# A nanobody against a Cro/C1-type HTH protein

The target is a Cro/C1-type HTH DNA-binding domain-containing protein from Lactobacillaceae.

Target sequence: MVAYWKIKDTENWQRLVSERGYTESSLGRLIGVTYQSMYNYRKNHAGMLPDKAKKMADLLGGKTTDFFYQ

Starting nanobody (VHH), numbered sequentially along the chain: QVQLVESGGGLVQPGGSLRLSCAASGRLSSSDTINWVRQPPGKGLEWVSGISWRDGSTTYADSVEGRFTIIRDNDKKMVYLQMTSLKTEDTAVYYCARTDEYDDRFDYEGQGTQVTVSS

Co-folded model of the target and the binder:
């Protein structure tokens, strides 16, 4: 099975998202996940598929391993 | 359900190029993403690249970005992986996999196609 990615540092993630002008809703739309999924990644430490993690990393301006861990 | 069949693998030298094919049969939805995942010898599955069936947008794993290109042909229901600047680390069985845009797993049923990068 393909490994999922999780947010490394929720506070840093929230800061970066806000600095880029995103909300969780707008970010979810851009990477193709529901608002509920986005909430779960942050609030419940849910795993995300690799392609979603890569899309999010690109929007945050770095590599996948900069923001997420497996 | 859609069925995905991989082909085009082979033996190639480092620095070489190879193009893999994924033939889809059955129904694809606009919410589907077609992906390449690979299994290196003795390792788990690693996601490589994906392409949206809705708008053709592409995504690449960090390890292949700049070297691999995923391409679709909607009329022929084909997806390709154009690989260049191949490294020995790219040696793996390559699978074509579907996921729904909002799903949380990759679906793959093909036998895969072997790519071997060796001097």
């Amino acid at each position: 099975m393909v490994a999922y990615w999780k947010i490394k540092d929720t506070e840093n993630w929230q800061r970066l998202v806000s600095e880029r002008g995103y909300t969780e809703s707008s970010l979810g739309r851009l990477i193709g996940v529901t608002y509920q999924s986005m909430y779960n990644y942050r609030k419940n430490h849910a795993g995300m598929l690799p392609d979603k993690a890569k899309k999010m990393a690109d929007l945050l301006g770095g590599k996948t391993t900069d923001f997420f861990y497996q | 359900q859609v069925q995905l069949v991989e082909s085009g693998g082979g033996l190639v030298q480092p620095g070489g190029s190879l193009r893999l094919s994924c033939a889809a049969s059955g129904r694809l939805s606009s919410s589907d993403t077609i992906n390449w995942v690979r299994q290196p010898p003795g390792k788990g599955l690693e996601w490589v690249s994906g392409i949206s069936w809705r708008d053709g947008s592409t995504t690449y794993a960090d390890s292949v970005e700049g070297r691999f290109t995923i391409i679709r042909d909607n009329d022929k229901k084909m997806v390709y992986l154009q690989m260049t600047s191949l490294k020995t680390e790219d040696t793996a069985v390559y699978y074509c996999a579907r996921t729904d845009e909002y799903d949380d797993r990759f679906d793959y049923e093909g036998q895969g196609t072997q790519v071997t990068v060796s001097s």

All structures and binding outcomes here are predictions from modeled target–binder complexes, not measurements.

## Binder position 59 and target Lys55

The first mutant, T59D, ranks far lower than the starting design. The binder's Thr59 rests against target Lys55, whereas the Asp version yields no reliable model of the complex. An acid might seem a natural partner for lysine, but the target's Asp51 and Asp58 are also nearby. Charge repulsion is therefore possible, though there are no dependable contacts to confirm it.

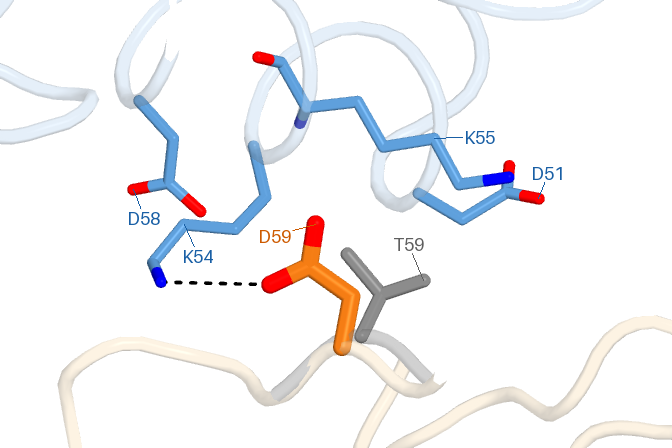
T59D beside target Asp51, Lys54, Lys55 and Asp58, with the old side chain in gray, the new one in orange and target residues in blue. Throughout, dashed lines are the polar contacts of just the one model drawn; the text follows the consensus of the predictions, so the two can differ.

With T59Q, predicted affinity is lower. Gln59 lies against target Lys55 just as threonine does, so the contacts do not explain the loss. A longer, more flexible side chain may cost more to hold in place. The starting design remains the parent sequence, on which the next swap is made.

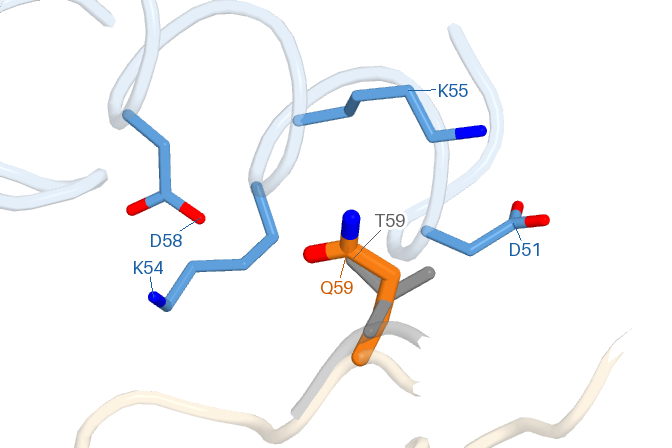
T59Q with target Asp51, Lys54, Lys55 and Asp58.

## The CDR3 loop around target Leu49

D103S, in the binder's third complementarity-determining region (CDR3), brings a predicted gain and enters the parent sequence. Both Asp103 and Ser103 only graze target Leu49, and elsewhere binder Asp62 loses its hydrogen bond to target Thr64. No new contact accounts for the result. One inference is that a small, neutral residue is easier to accommodate beside a hydrophobic leucine.

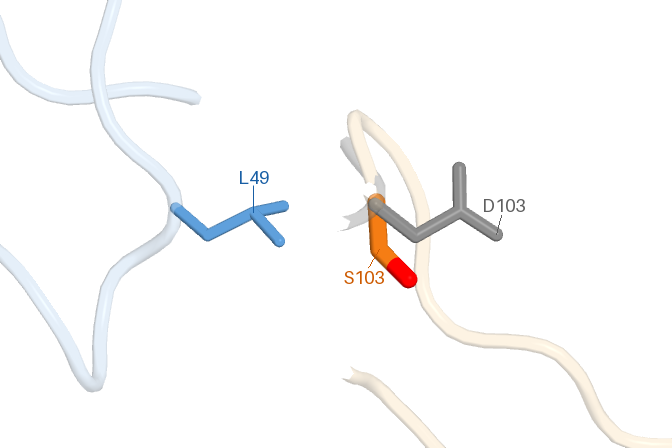
D103S next to target Leu49.

The F106M mutant is a poorer predicted binder than this new parent. The binder's Phe106 spreads its ring across target Val2, Leu49, Pro50 and Asp51, while methionine holds on to Val2 alone. A hydrogen bond appears between binder Tyr108 and the backbone of target Met1, but apparently cannot make up for the broad surface that the ring covers.

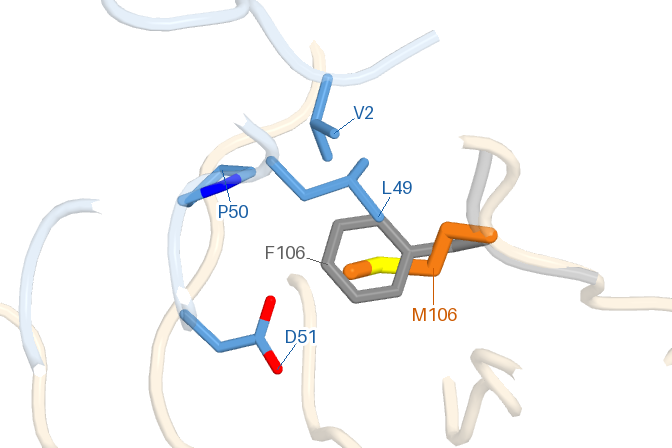
F106M among target Val2, Leu49, Pro50 and Asp51.

D104Y leaves predicted affinity about the same, and Asp104 stays. This binder position hydrogen-bonds to target Tyr4 through its own backbone, before and after the swap, which probably explains why so different a side chain is tolerated. Elsewhere, binder Asp62 regains its bond to target Thr64, and binder Leu45 loses its packing against target Met1.

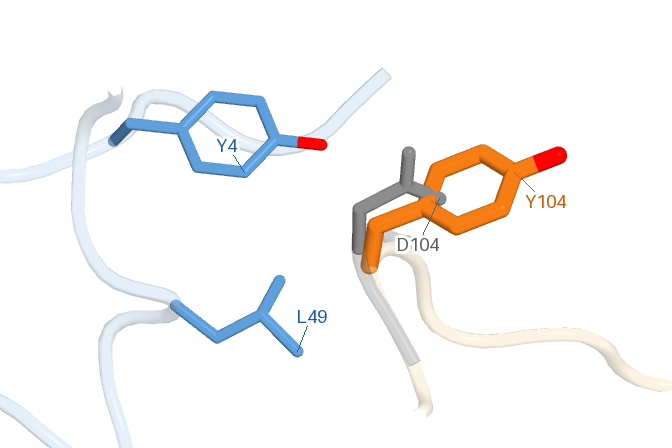
D104Y with target Tyr4 and Leu49.

F106L produces a large predicted loss. Leu106 keeps the contact with target Val2 but gives up Leu49, Pro50 and Asp51, while binder Val37 and Thr99 pick up target Val2 and Leu49, respectively. Being hydrophobic seems insufficient at position 106. Leucine and methionine retain the same partner, so their contacts do not show why leucine costs more.

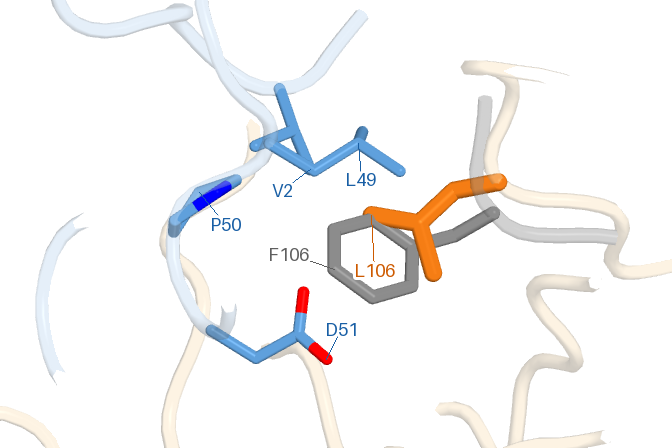
F106L facing target Val2, Leu49, Pro50 and Asp51.

## The CDR1 loop

The predicted effect of S31T is neutral, and the parent sequence keeps Ser31. Neither serine nor threonine makes lasting contact with the target, so the added methyl group presumably has nothing to engage. Binder Leu45 again loses its contact with target Met1, with no evident penalty.

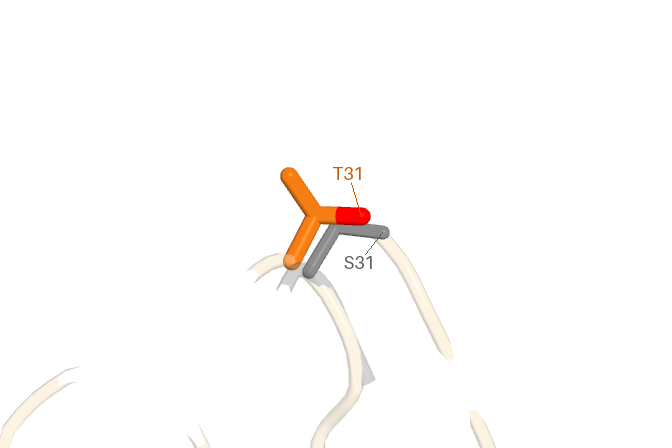
S31T on the binder, with no target residue close enough to draw.

## Binder positions 101 and 103 at the rim

E101D ranks lower than the parent. The binder's Glu101 lightly brushes the target loop of Gly32, Val33 and Thr34, whereas Asp101 makes equally faint contact with target Gly32 and Lys52. The swap preserves the charge and removes a methylene group, which suggests that reach along the loop matters, although such light contacts are thin evidence.

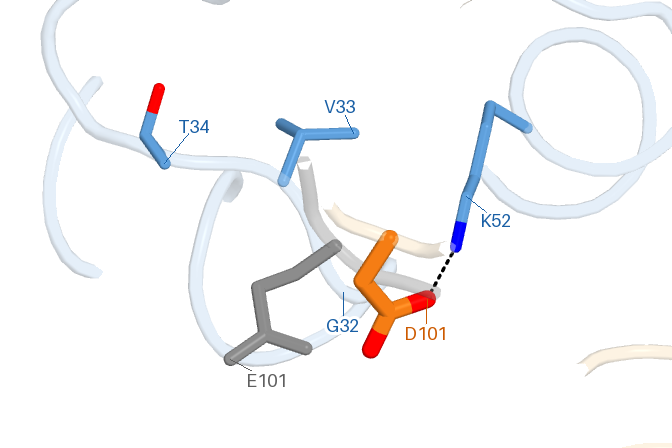
E101D near target Gly32, Val33, Thr34 and Lys52.

For S103V, the predicted effect is negative. Valine could in principle make a hydrophobic contact with target Leu49, yet it only skims that residue, as serine does. The contacts leave the loss unexplained; the bulkier, beta-branched side chain may suit the shape of the binder loop less well.

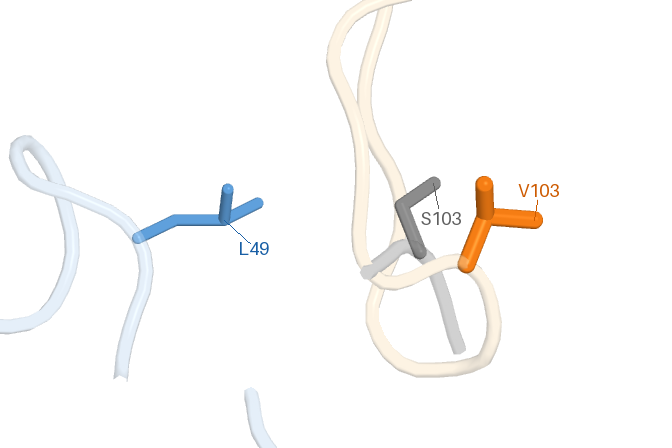
S103V beside target Leu49.

S103W also lowers predicted affinity, so Ser103 is retained. Despite its size, tryptophan finds no stable partner and loses even serine's glancing contact with target Leu49. Around it, binder Asp104 settles against Leu49, binder Asp62 bonds to target Thr64, and binder Glu65 comes near the similarly charged target Asp58. Extra bulk here may shift the interface without contributing any packing of its own.

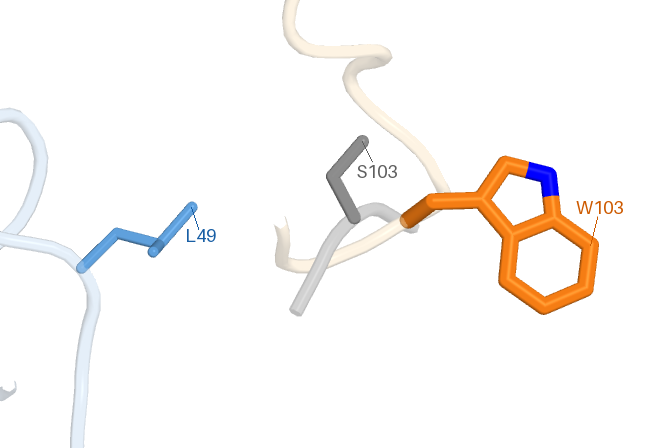
S103W shown with target Leu49.

## Binder position 106 and the target's Val2, Leu49, Pro50 and Asp51

F106D makes a far poorer predicted binder. Phenylalanine's packing across this patch gives way to marginal contacts with target Met1, Val2 and Leu49, although binder Val37 now meets Val2. Aspartate is short and costly to remove from water, so it is probably a poor match for a largely nonpolar surface that already has an acid at its edge.

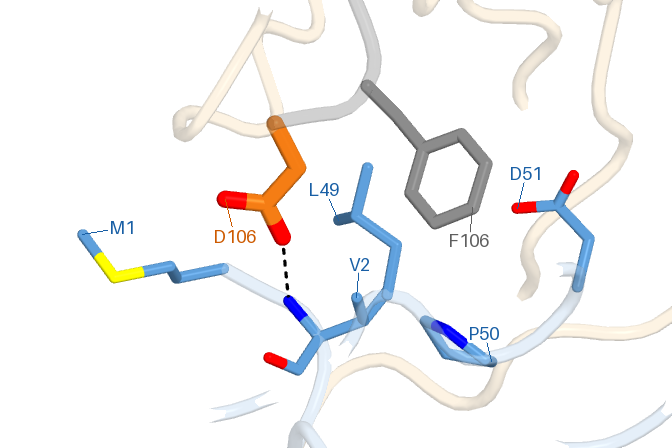
F106D with target Met1, Val2, Leu49, Pro50 and Asp51.

Predicted affinity is higher with F106Y, which joins D103S in the parent sequence. Tyr106 preserves the ring's packing against target Val2, Leu49, Pro50 and Asp51, and adds hydrogen bonds to both the backbone and the side chain of Asp51. Tyrosine differs from phenylalanine only by a hydroxyl, which can both donate and accept hydrogen bonds. The gain likely comes from placing that group at the polar edge of the patch while the ring still covers the nonpolar part.

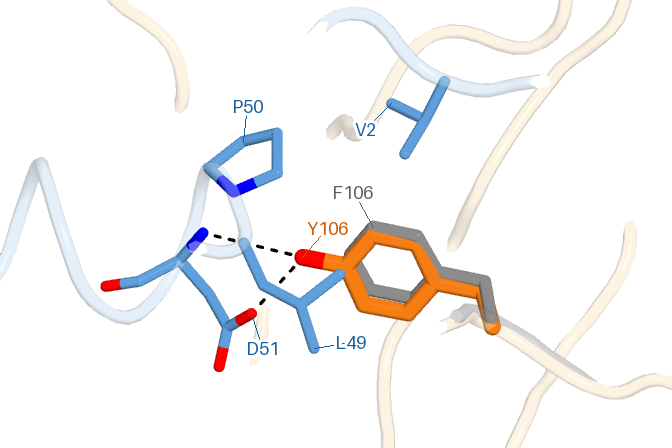
F106Y among target Val2, Leu49, Pro50 and Asp51.

Against the updated parent, Y106I ranks far lower. Isoleucine still touches target Val2 and Leu49, but Pro50 and all the interactions with Asp51 are lost. Binder Tyr60 also loses its backbone hydrogen bond to target Lys54, and binder Glu101 gives up the packing it has in this parent against target Val33 and Thr34. Although binder Leu45 gains contact with Val2, the pattern suggests that Tyr106 helps seat the wider interface.

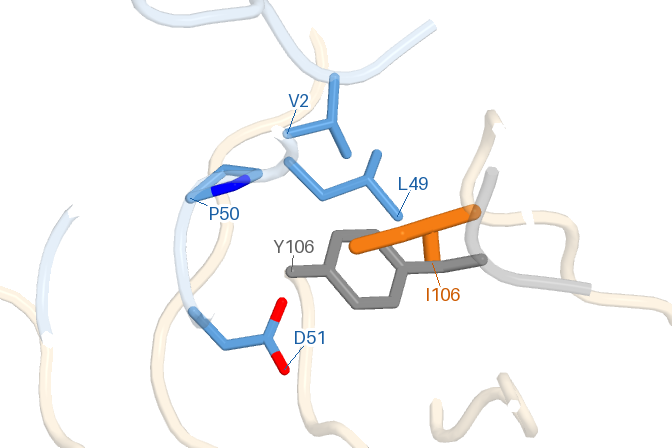
Y106I beside target Val2, Leu49, Pro50 and Asp51.

Y106W has a strongly negative predicted effect. Tryptophan covers target Val2, Leu49 and Pro50, but reproduces neither tyrosine's packing against Asp51 nor its hydrogen bonds there. Aromatic character alone thus appears inadequate: the larger indole has a different outline and carries its polar group in a different place.

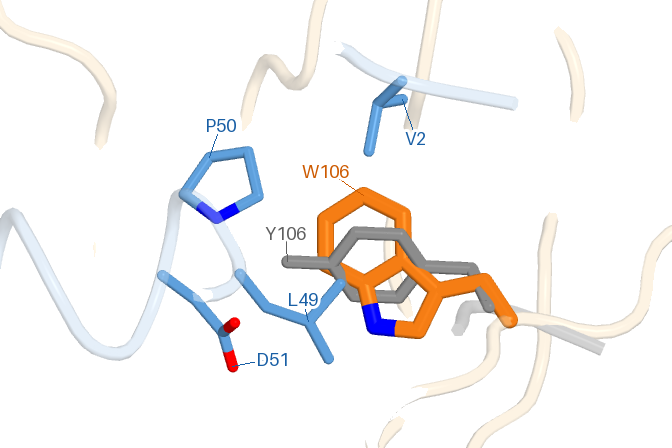
Y106W facing target Val2, Leu49, Pro50 and Asp51.

A large predicted loss follows Y106K, and Tyr106 stays. Lysine lies against target Met1 and makes none of tyrosine's contacts, nor does it form a salt bridge with target Asp51. Binder Thr99 gains packing against target Leu49 and binder Glu101 bonds to the backbone of target Thr34, while the bond from binder Tyr60 to target Lys54 disappears. A flexible, charged chain seems unable to replace the ring, even with an opposite charge nearby.

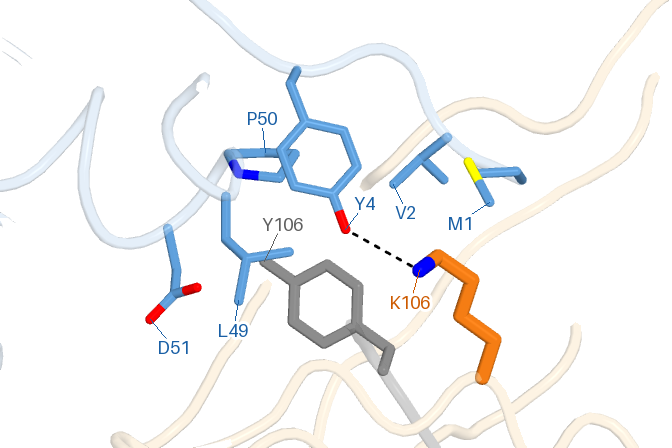
Y106K with target Met1, Val2, Tyr4, Leu49, Pro50 and Asp51.

## Binder position 35 and target Asp51

N35E ranks about level with the parent sequence and is not carried forward. The binder's Asn35 hardly reaches target Asp51, and glutamate puts a negative charge close to that acid. Repulsion might be expected, and the contacts do not explain the lack of a penalty. Water may screen the two charges.

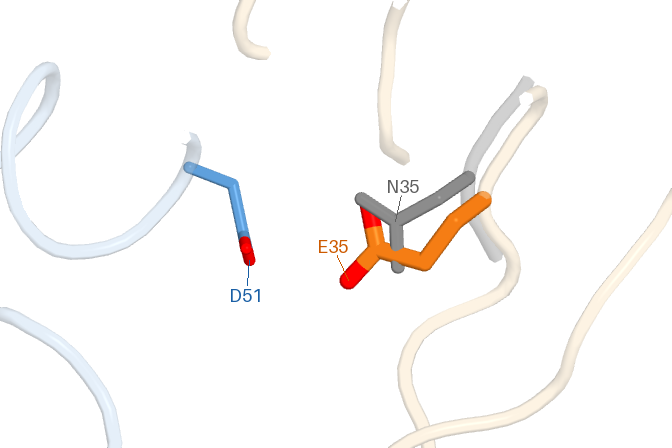
N35E next to target Asp51.

## The whole interface

The best design overall is D103S/F106Y, a far better predicted binder than the starting nanobody, and its interface is modeled with confidence.

Final sequence: QVQLVESGGGLVQPGGSLRLSCAASGRLSSSDTINWVRQPPGKGLEWVSGISWRDGSTTYADSVEGRFTIIRDNDKKMVYLQMTSLKTEDTAVYYCARTDEYSDRYDYEGQGTQVTVSS

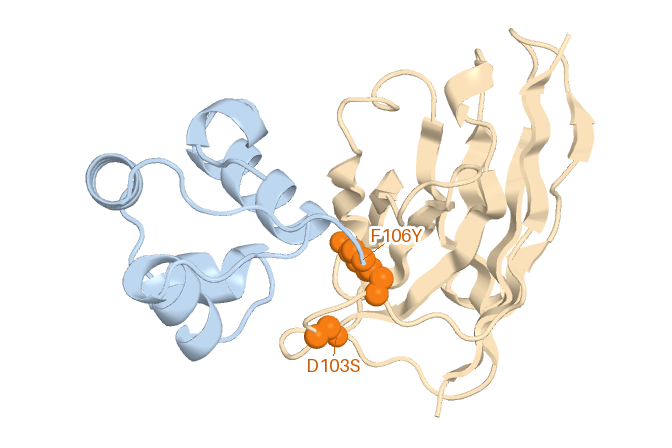
The final complex, with the target in pale blue, the binder in pale orange and the D103S/F106Y side chains as orange spheres.

## What this target wants from a binder

Most clearly, the predictions favor tyrosine at binder position 106, with its ring across target Val2, Leu49 and Pro50 and its hydroxyl bonded to Asp51. Phenylalanine supplies the packing without the hydrogen bonds. Methionine, branched aliphatic residues, tryptophan and the charged residues tried all bring predicted losses, most of them large.

At binder position 103, they favor small, neutral serine over aspartate, valine or tryptophan. At 101, glutamate is preferred to the shorter aspartate beside target Val33 and Thr34. At 59, they favor compact threonine against target Lys55, and argue against glutamine and especially aspartate.

The final model also places binder Trp47 against target Pro50, Asp51 and Lys54. That lysine forms salt bridges with binder Asp62 and Glu65 and a hydrogen bond with the backbone of binder Tyr60, while binder Tyr102 rests on target Thr34. None of these binder positions is varied, so the case for their aromatic and acidic side chains rests on modeled contacts alone. The swaps tried at binder positions 31, 35 and 104 make little predicted difference, and position 104 holds target Tyr4 through the binder's backbone with either side chain.